Side-chain changes in a minibinder against integration host factor subunit beta

The target was integration host factor subunit beta from Loktanella sp. 3ANDIMAR09, part of a DNA-bending protein. All structures and binding outcomes here were computed by a predictive model, and none was measured.

Target sequence: MTKTNLIDQIAEQTGDTKVDIERHIGAFLDTIWSAMVAGDEVTLRGFGTFKVRDSKARTGRNPRTGEPVEIAAKRTAAFKPSSALSEKMNG

Starting design: SSKKKAGKADLEEMKQRLDIMEQMIKALSKTLSEYEDAMKKNGKKGSKEAKRIVKLLKGLLEAMKEEYKKMKEEMKALANS

The 81-residue binder lay against the target with two helices. Helix 1 ran from target D30, W33 and S34 across the strand residues R75 to F79 and on toward P81 and M89. Helix 2 touched target L85, K88 and M89 at one end, F47 in the middle, and T2, K3, L29, W33 and F50 at the other end. Each change below was made in the binder, on the best design so far.

The first candidate was A27S/A63I. A27, in helix 1, had rested on target A78, and A63, in helix 2, on target K3. With the pair, predicted affinity rose. S27 kept A78 and added a hydrogen bond to the backbone of target F79, while I63 reached beyond K3 to target I25 and L29. Either the new bond or the added hydrophobic packing could have helped, and this candidate could not separate them. Both changes were carried forward.

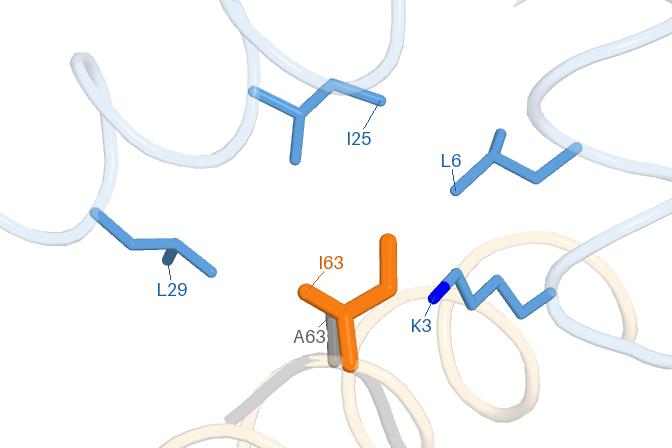
A63I beside target K3, L6, I25 and L29, with the old side chain gray, the new one orange and target residues blue. These views use one predicted model apiece and draw its polar contacts as dashes; some don't hold up in repeat predictions, and the text doesn't count them.

E67D shortened a helix 2 glutamate that lay against target L29 and hydrogen-bonded to W33. The variant's predicted affinity came out about even with the best design so far. D67 kept the bond but lost L29, and binder L60 picked up target F47. The extra length seemed dispensable, and E67 stayed.

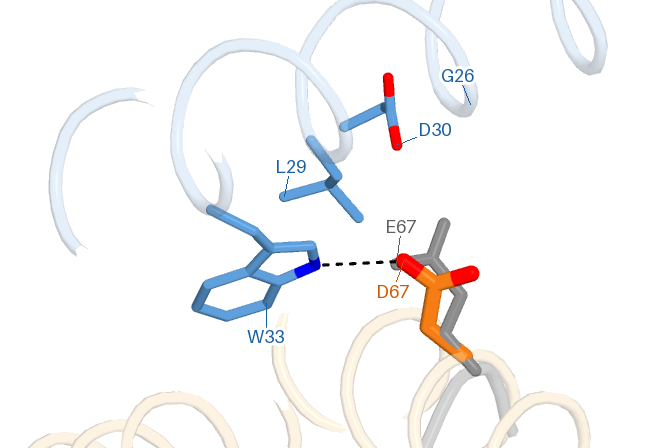
E67D with target G26, L29, D30 and W33.

D19E lengthened a helix 1 aspartate that only grazed target R75. Once it was introduced, the modelled interaction persisted essentially unaltered. E19 found no lasting partner, so the longer acid offered no steady salt bridge to the arginine. D19 was retained.

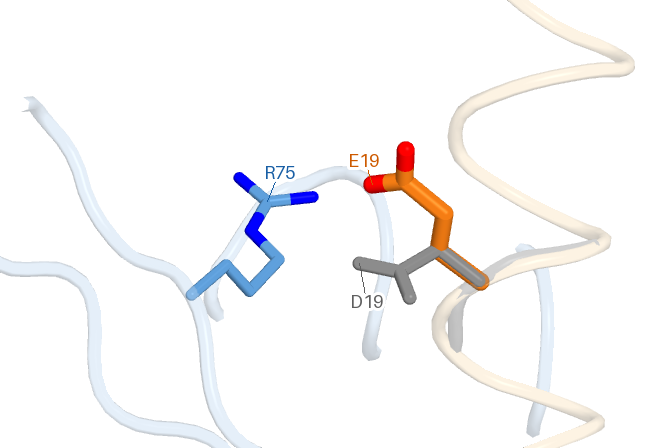
D19E near target R75.

L60A trimmed a helix 2 leucine that by now sat against target L29. The variant was predicted to perform far worse than the best design so far. A60 merely brushed target L6. Removing most of the side chain probably left a gap in the hydrophobic middle of the interface, and the change was dropped.

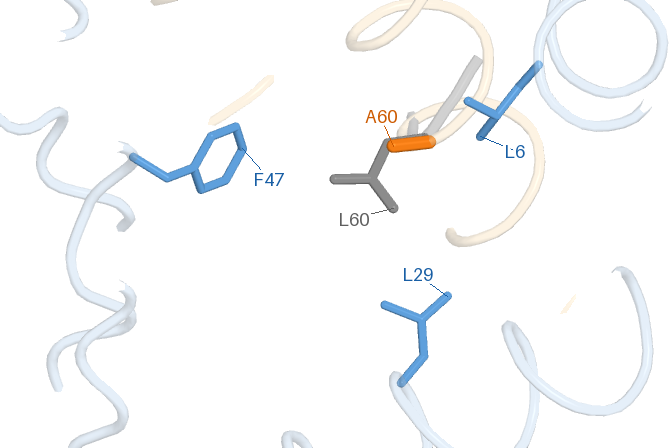
L60A among target L6, L29 and F47.

M24Q replaced a helix 1 methionine that touched target W33, M36, F50, A77, A78 and F79. With this change, predicted affinity fell. Q24 lost W33 and A77, although it hydrogen-bonded to the backbone of A78. Binder R17 also lost its packing on W33, and binder E67 shifted its packing from L29 to W33. One bond may not have repaid the cost of burying a long polar amide in so greasy a pocket. M24 remained.

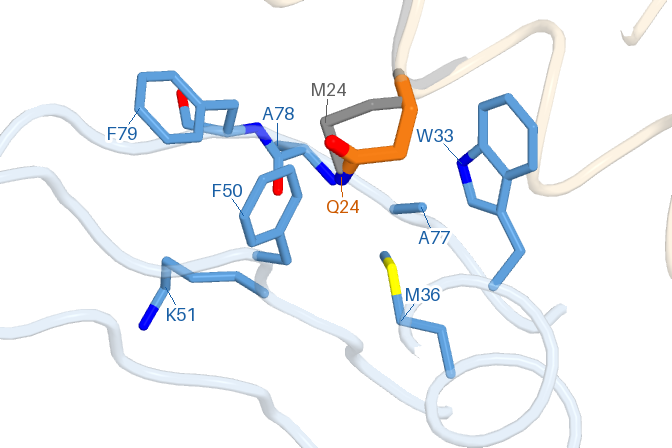
M24Q with target W33, M36, F50, A77, A78 and F79.

Q23V altered a helix 1 glutamine that lay along target T76 and A77 and hydrogen-bonded to the A77 backbone. Set against the best design so far, its predicted affinity came out behind. V23 only packed on A77. An exposed strand backbone offers polar groups that valine cannot pair with, which likely explained the loss. Q23 was kept.

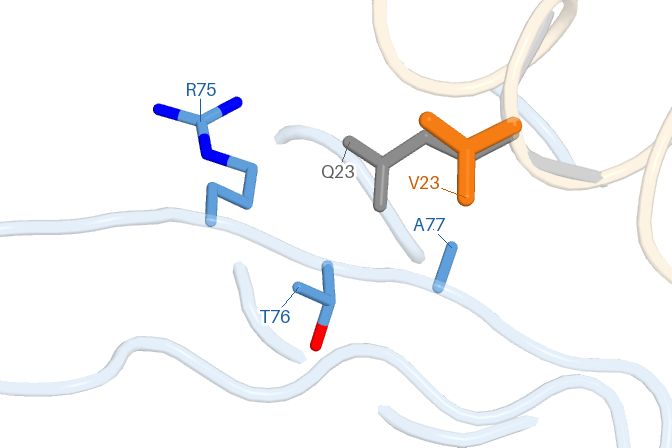
Q23V beside target R75, T76 and A77.

L28F put an aromatic ring in place of a helix 1 leucine that touched target F79. The modelled interaction strengthened. F28 contacted both F47 and F79, plausibly filling the space between these target rings better. Further off, binder K55 gained target N5, and binder K58 and E62 gained contacts with T2, while I53 lost target L85. A small adjustment of helix 2 may therefore have contributed. L28F was carried forward.

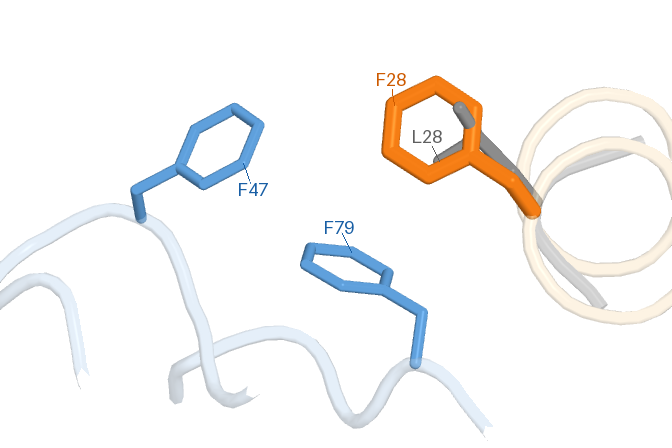
L28F with target F47 and F79.

N42Q extended a binder loop asparagine that scarcely reached target N90. The variant was predicted to perform on par with the best design so far. Q42 hydrogen-bonded to the N90 backbone, but a bond at the rim competes with water and may be worth little. It was not adopted.

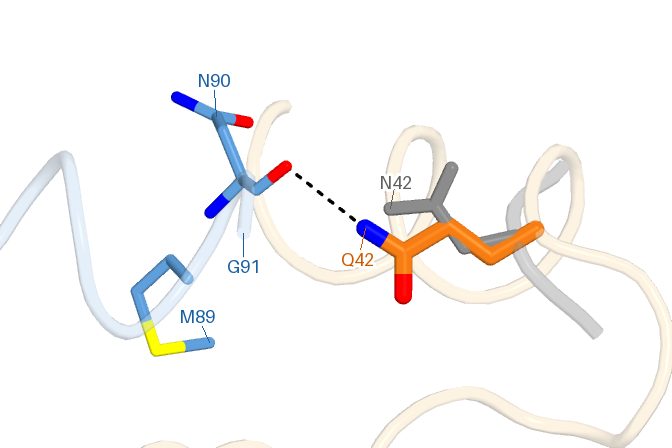
N42Q near target M89, N90 and G91.

M21Q swapped a helix 1 methionine resting on target W33 for a polar residue of similar length. Predicted affinity stayed about where it was. Q21 lay on the same ring, and the backbone of binder K58 gained a hydrogen bond to target T2. This contact with W33 apparently did not require methionine, though M21 was left in place.

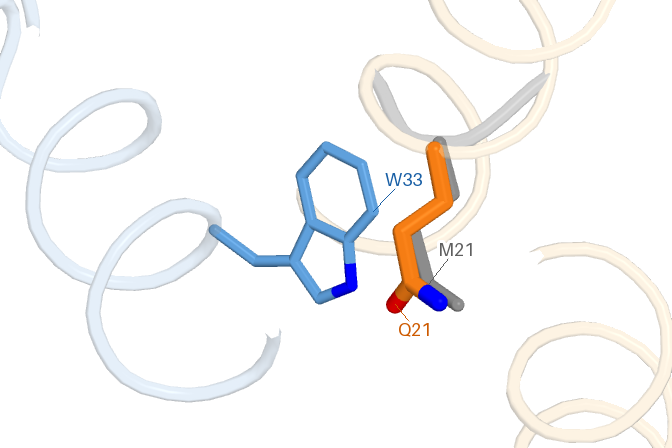
M21Q beside target W33.

M24T placed a short, branched side chain where methionine had spanned target W33, M36, F50 and A77 to F79. Its predicted affinity came out ahead of the best design so far. T24 touched only W33 and F50, and binder M64 gained contact with F50. The shorter list of partners did not itself explain the gain. Perhaps a compact residue let the neighbors settle, with F28 now present, without burying a long amide as Q24 had. M24T was carried forward.

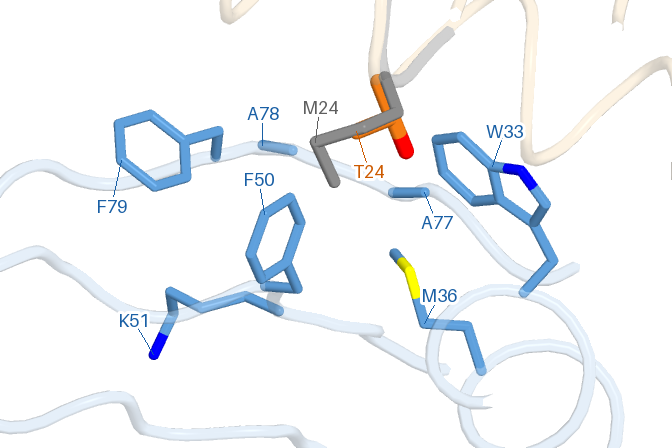
M24T with target W33, M36, F50, A77, A78 and F79.

K55R exchanged one positive side chain for another in helix 2, where lysine leaned on target N5. The modelled interaction was essentially unchanged. R55 made the same contact, and its guanidinium group found no new partner. K55 stayed.

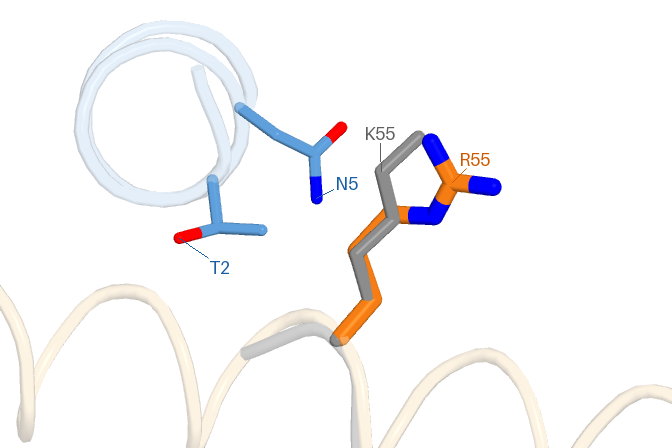
K55R near target T2 and N5.

S27V replaced the serine that touched target A78 and hydrogen-bonded to the F79 backbone. The variant was predicted to perform worse than the best design so far. V27 packed on A77 and A78 but could not make the bond. Helix 1 contacts also shifted: T24 gained a bond to target W33, F28 gained F50, and T31 moved from P81 to F79, while R17 lost W33 and I20 lost A77. The new contacts seemingly did not make up for the missing hydroxyl, and S27 was kept.

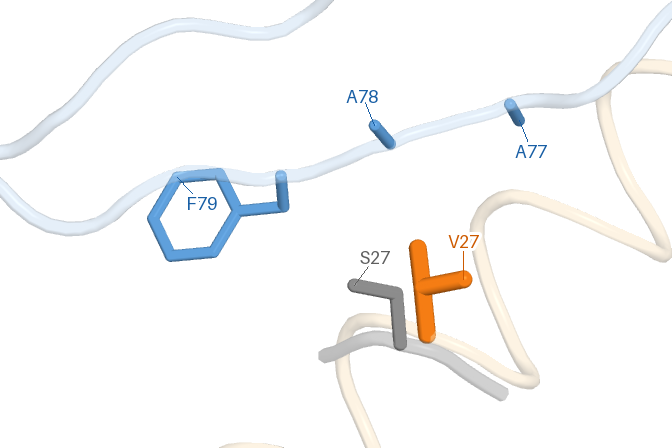
S27V beside target A77, A78 and F79.

G59A added a methyl group in helix 2, where glycine only skimmed target T2, K3 and L6. With it, predicted affinity fell. A59 touched target M1 and L6. Binder K55 moved from N5 to M1, L56 lost Q9 and K58 lost T2, although I53 regained L85. Alanine usually favors a helix, but here it may have kept the target's first helix from approaching closely. G59 remained.

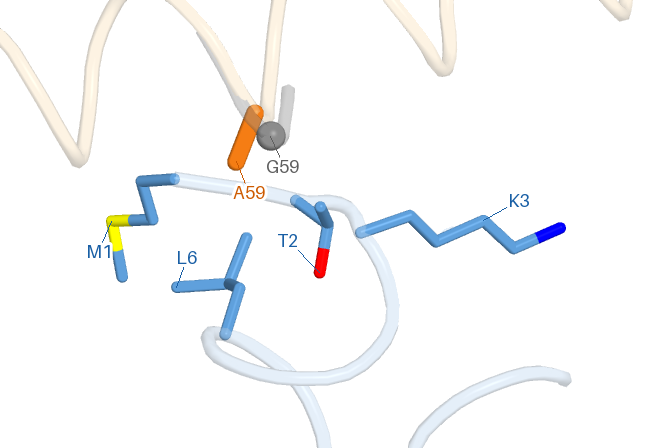
G59A with target M1, T2, K3 and L6.

R17K/L60F changed both helices. R17 had formed a salt bridge with target D30, hydrogen-bonded to the D30 backbone and to S34, and packed on W33 and V37. L60 had rested on target L29. The pair's predicted affinity came out behind the best design so far. K17 kept the salt bridge, S34 and V37, but lost the backbone bond and W33. F60 touched target F28, L29 and F47, while binder L56, I63 and M64 lost Q9, L29 and F50, respectively. The lost guanidinium, crowding by the ring, or both could have been responsible. Neither change was kept.

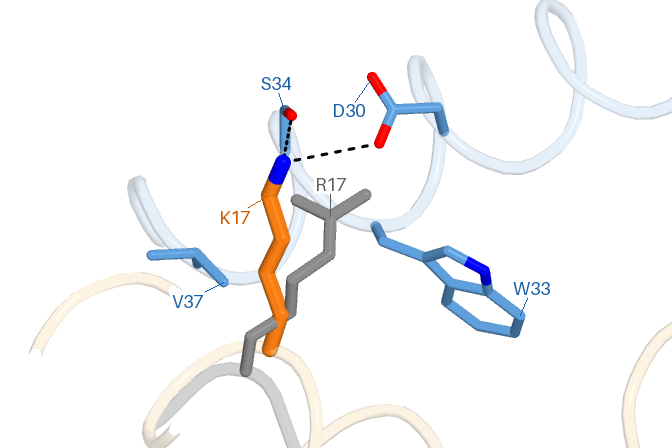
R17K with target D30, W33, S34 and V37.

K55S shortened the lysine lying against target N5 and removed its charge. Once it was introduced, the modelled interaction held about steady. S55 hydrogen-bonded to N5, and binder R52 to target Q9. As with arginine, this edge position seemed tolerant of different polar residues. The change was not adopted.

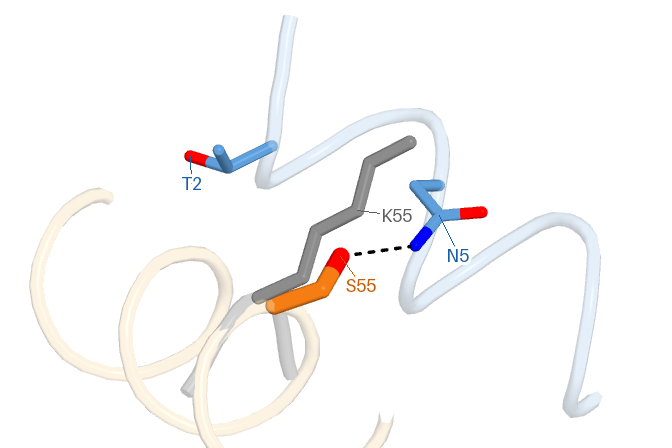
K55S near target T2 and N5.

S27W put a large ring in place of the serine that met target A78 and the F79 backbone. The variant was predicted to perform worse than the best design so far. W27 packed on both residues without the hydrogen bond. Binder L56 lost target Q9, and E67 traded its L29 contact and W33 bond for packing on W33. As with valine, added surface apparently could not replace the hydroxyl, and S27 stayed.

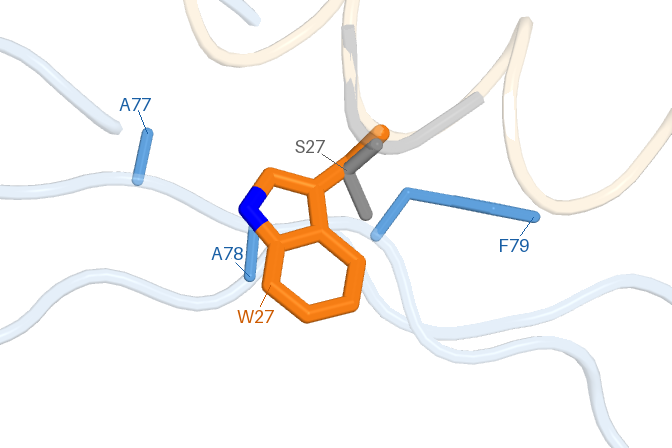
S27W beside target A77, A78 and F79.

S27A restored the starting residue, removing just the hydroxyl that bonded to target F79. Predicted affinity fell. A27 still touched A78, binder T31 gained F79, and E67 shifted as it had with tryptophan. Since a smaller residue also lost ground, the missing bond explained the three replacements better than bulk did. This supported a real contribution from serine, while leaving the share of I63 unknown. S27 was retained.

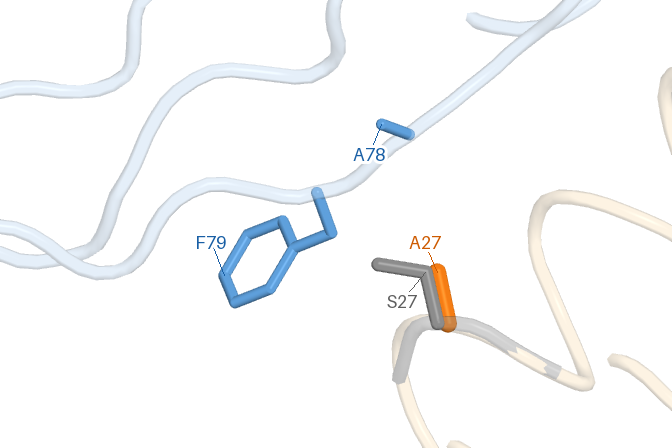
S27A with target A78 and F79.

E67L made a hydrophobic residue of the glutamate that touched target L29 and hydrogen-bonded to W33. Its predicted affinity came out roughly even with the best design so far. L67 packed on both, while binder M64 lost target F50. Taken with the aspartate result, this suggested that either a bond or packing against W33 would serve. E67 remained.

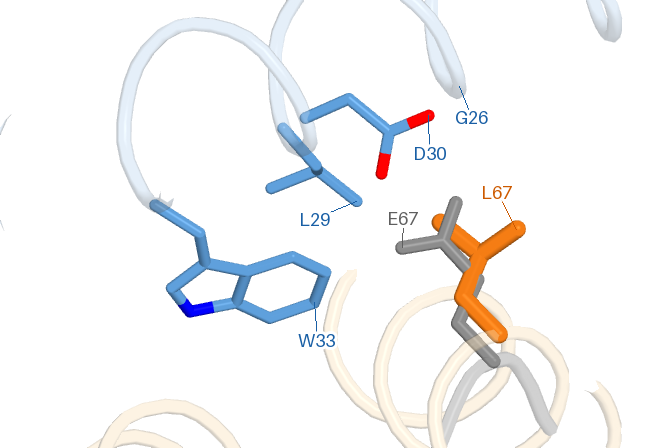
E67L with target G26, L29, D30 and W33.

Q16A/G59A combined changes at two lightly touching positions, Q16 in helix 1 near target V37, and G59 near target T2, K3 and L6. The modelled interaction weakened. A16 still only grazed V37, and binder E49 gained target K88. A59 again met M1 and L6, with the same losses at N5, Q9 and T2. The resemblance to G59A alone pointed to that change as the likely cause, and both were discarded.

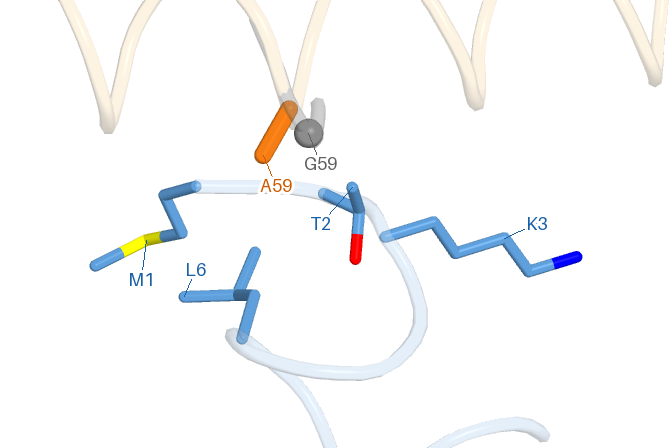
G59A, from the Q16A/G59A candidate, with target M1, T2, K3 and L6.

The best design overall carried M24T/S27-forming A27S/L28F/A63I. It was predicted to bind far better than the starting design, and its interface was modelled with confidence.

Final design: SSKKKAGKADLEEMKQRLDIMEQTIKSFSKTLSEYEDAMKKNGKKGSKEAKRIVKLLKGLLEIMKEEYKKMKEEMKALANS

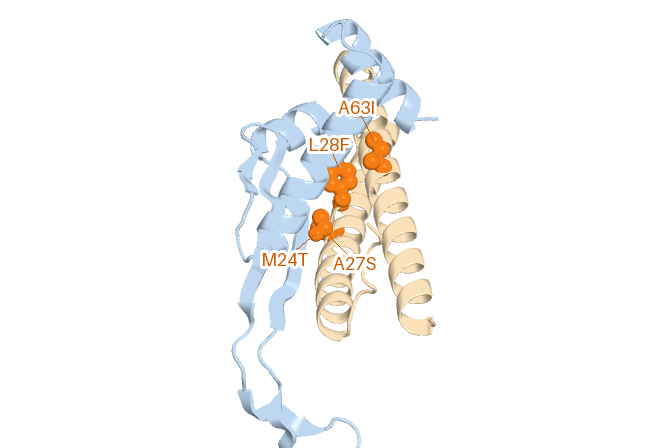
The whole final complex, with the target pale blue, the binder pale orange and side chains that differ from the start as orange spheres.

For this target, the predictions favored a hydrophobic center with well-placed polar contacts beside it. In the center, they preferred binder F28 against target F47 and F79, compact T24 against W33 and F50, and L60 against L29. I63 covered target I25 and L29, though it was never tested alone. Along the target's strand, they favored side chains that hydrogen-bond to the backbone, with Q23 for A77 and S27 for F79. Binder R17 linked target D30, W33 and S34, but was only changed as part of a pair. Binder positions 19, 21, 42, 55 and 67 tolerated the replacements tried, without gain. The predictions argued against shrinking L60 to alanine, burying glutamine at 24, putting nonpolar residues at 23 or 27, combining K17 with F60, and adding even a methyl group at G59.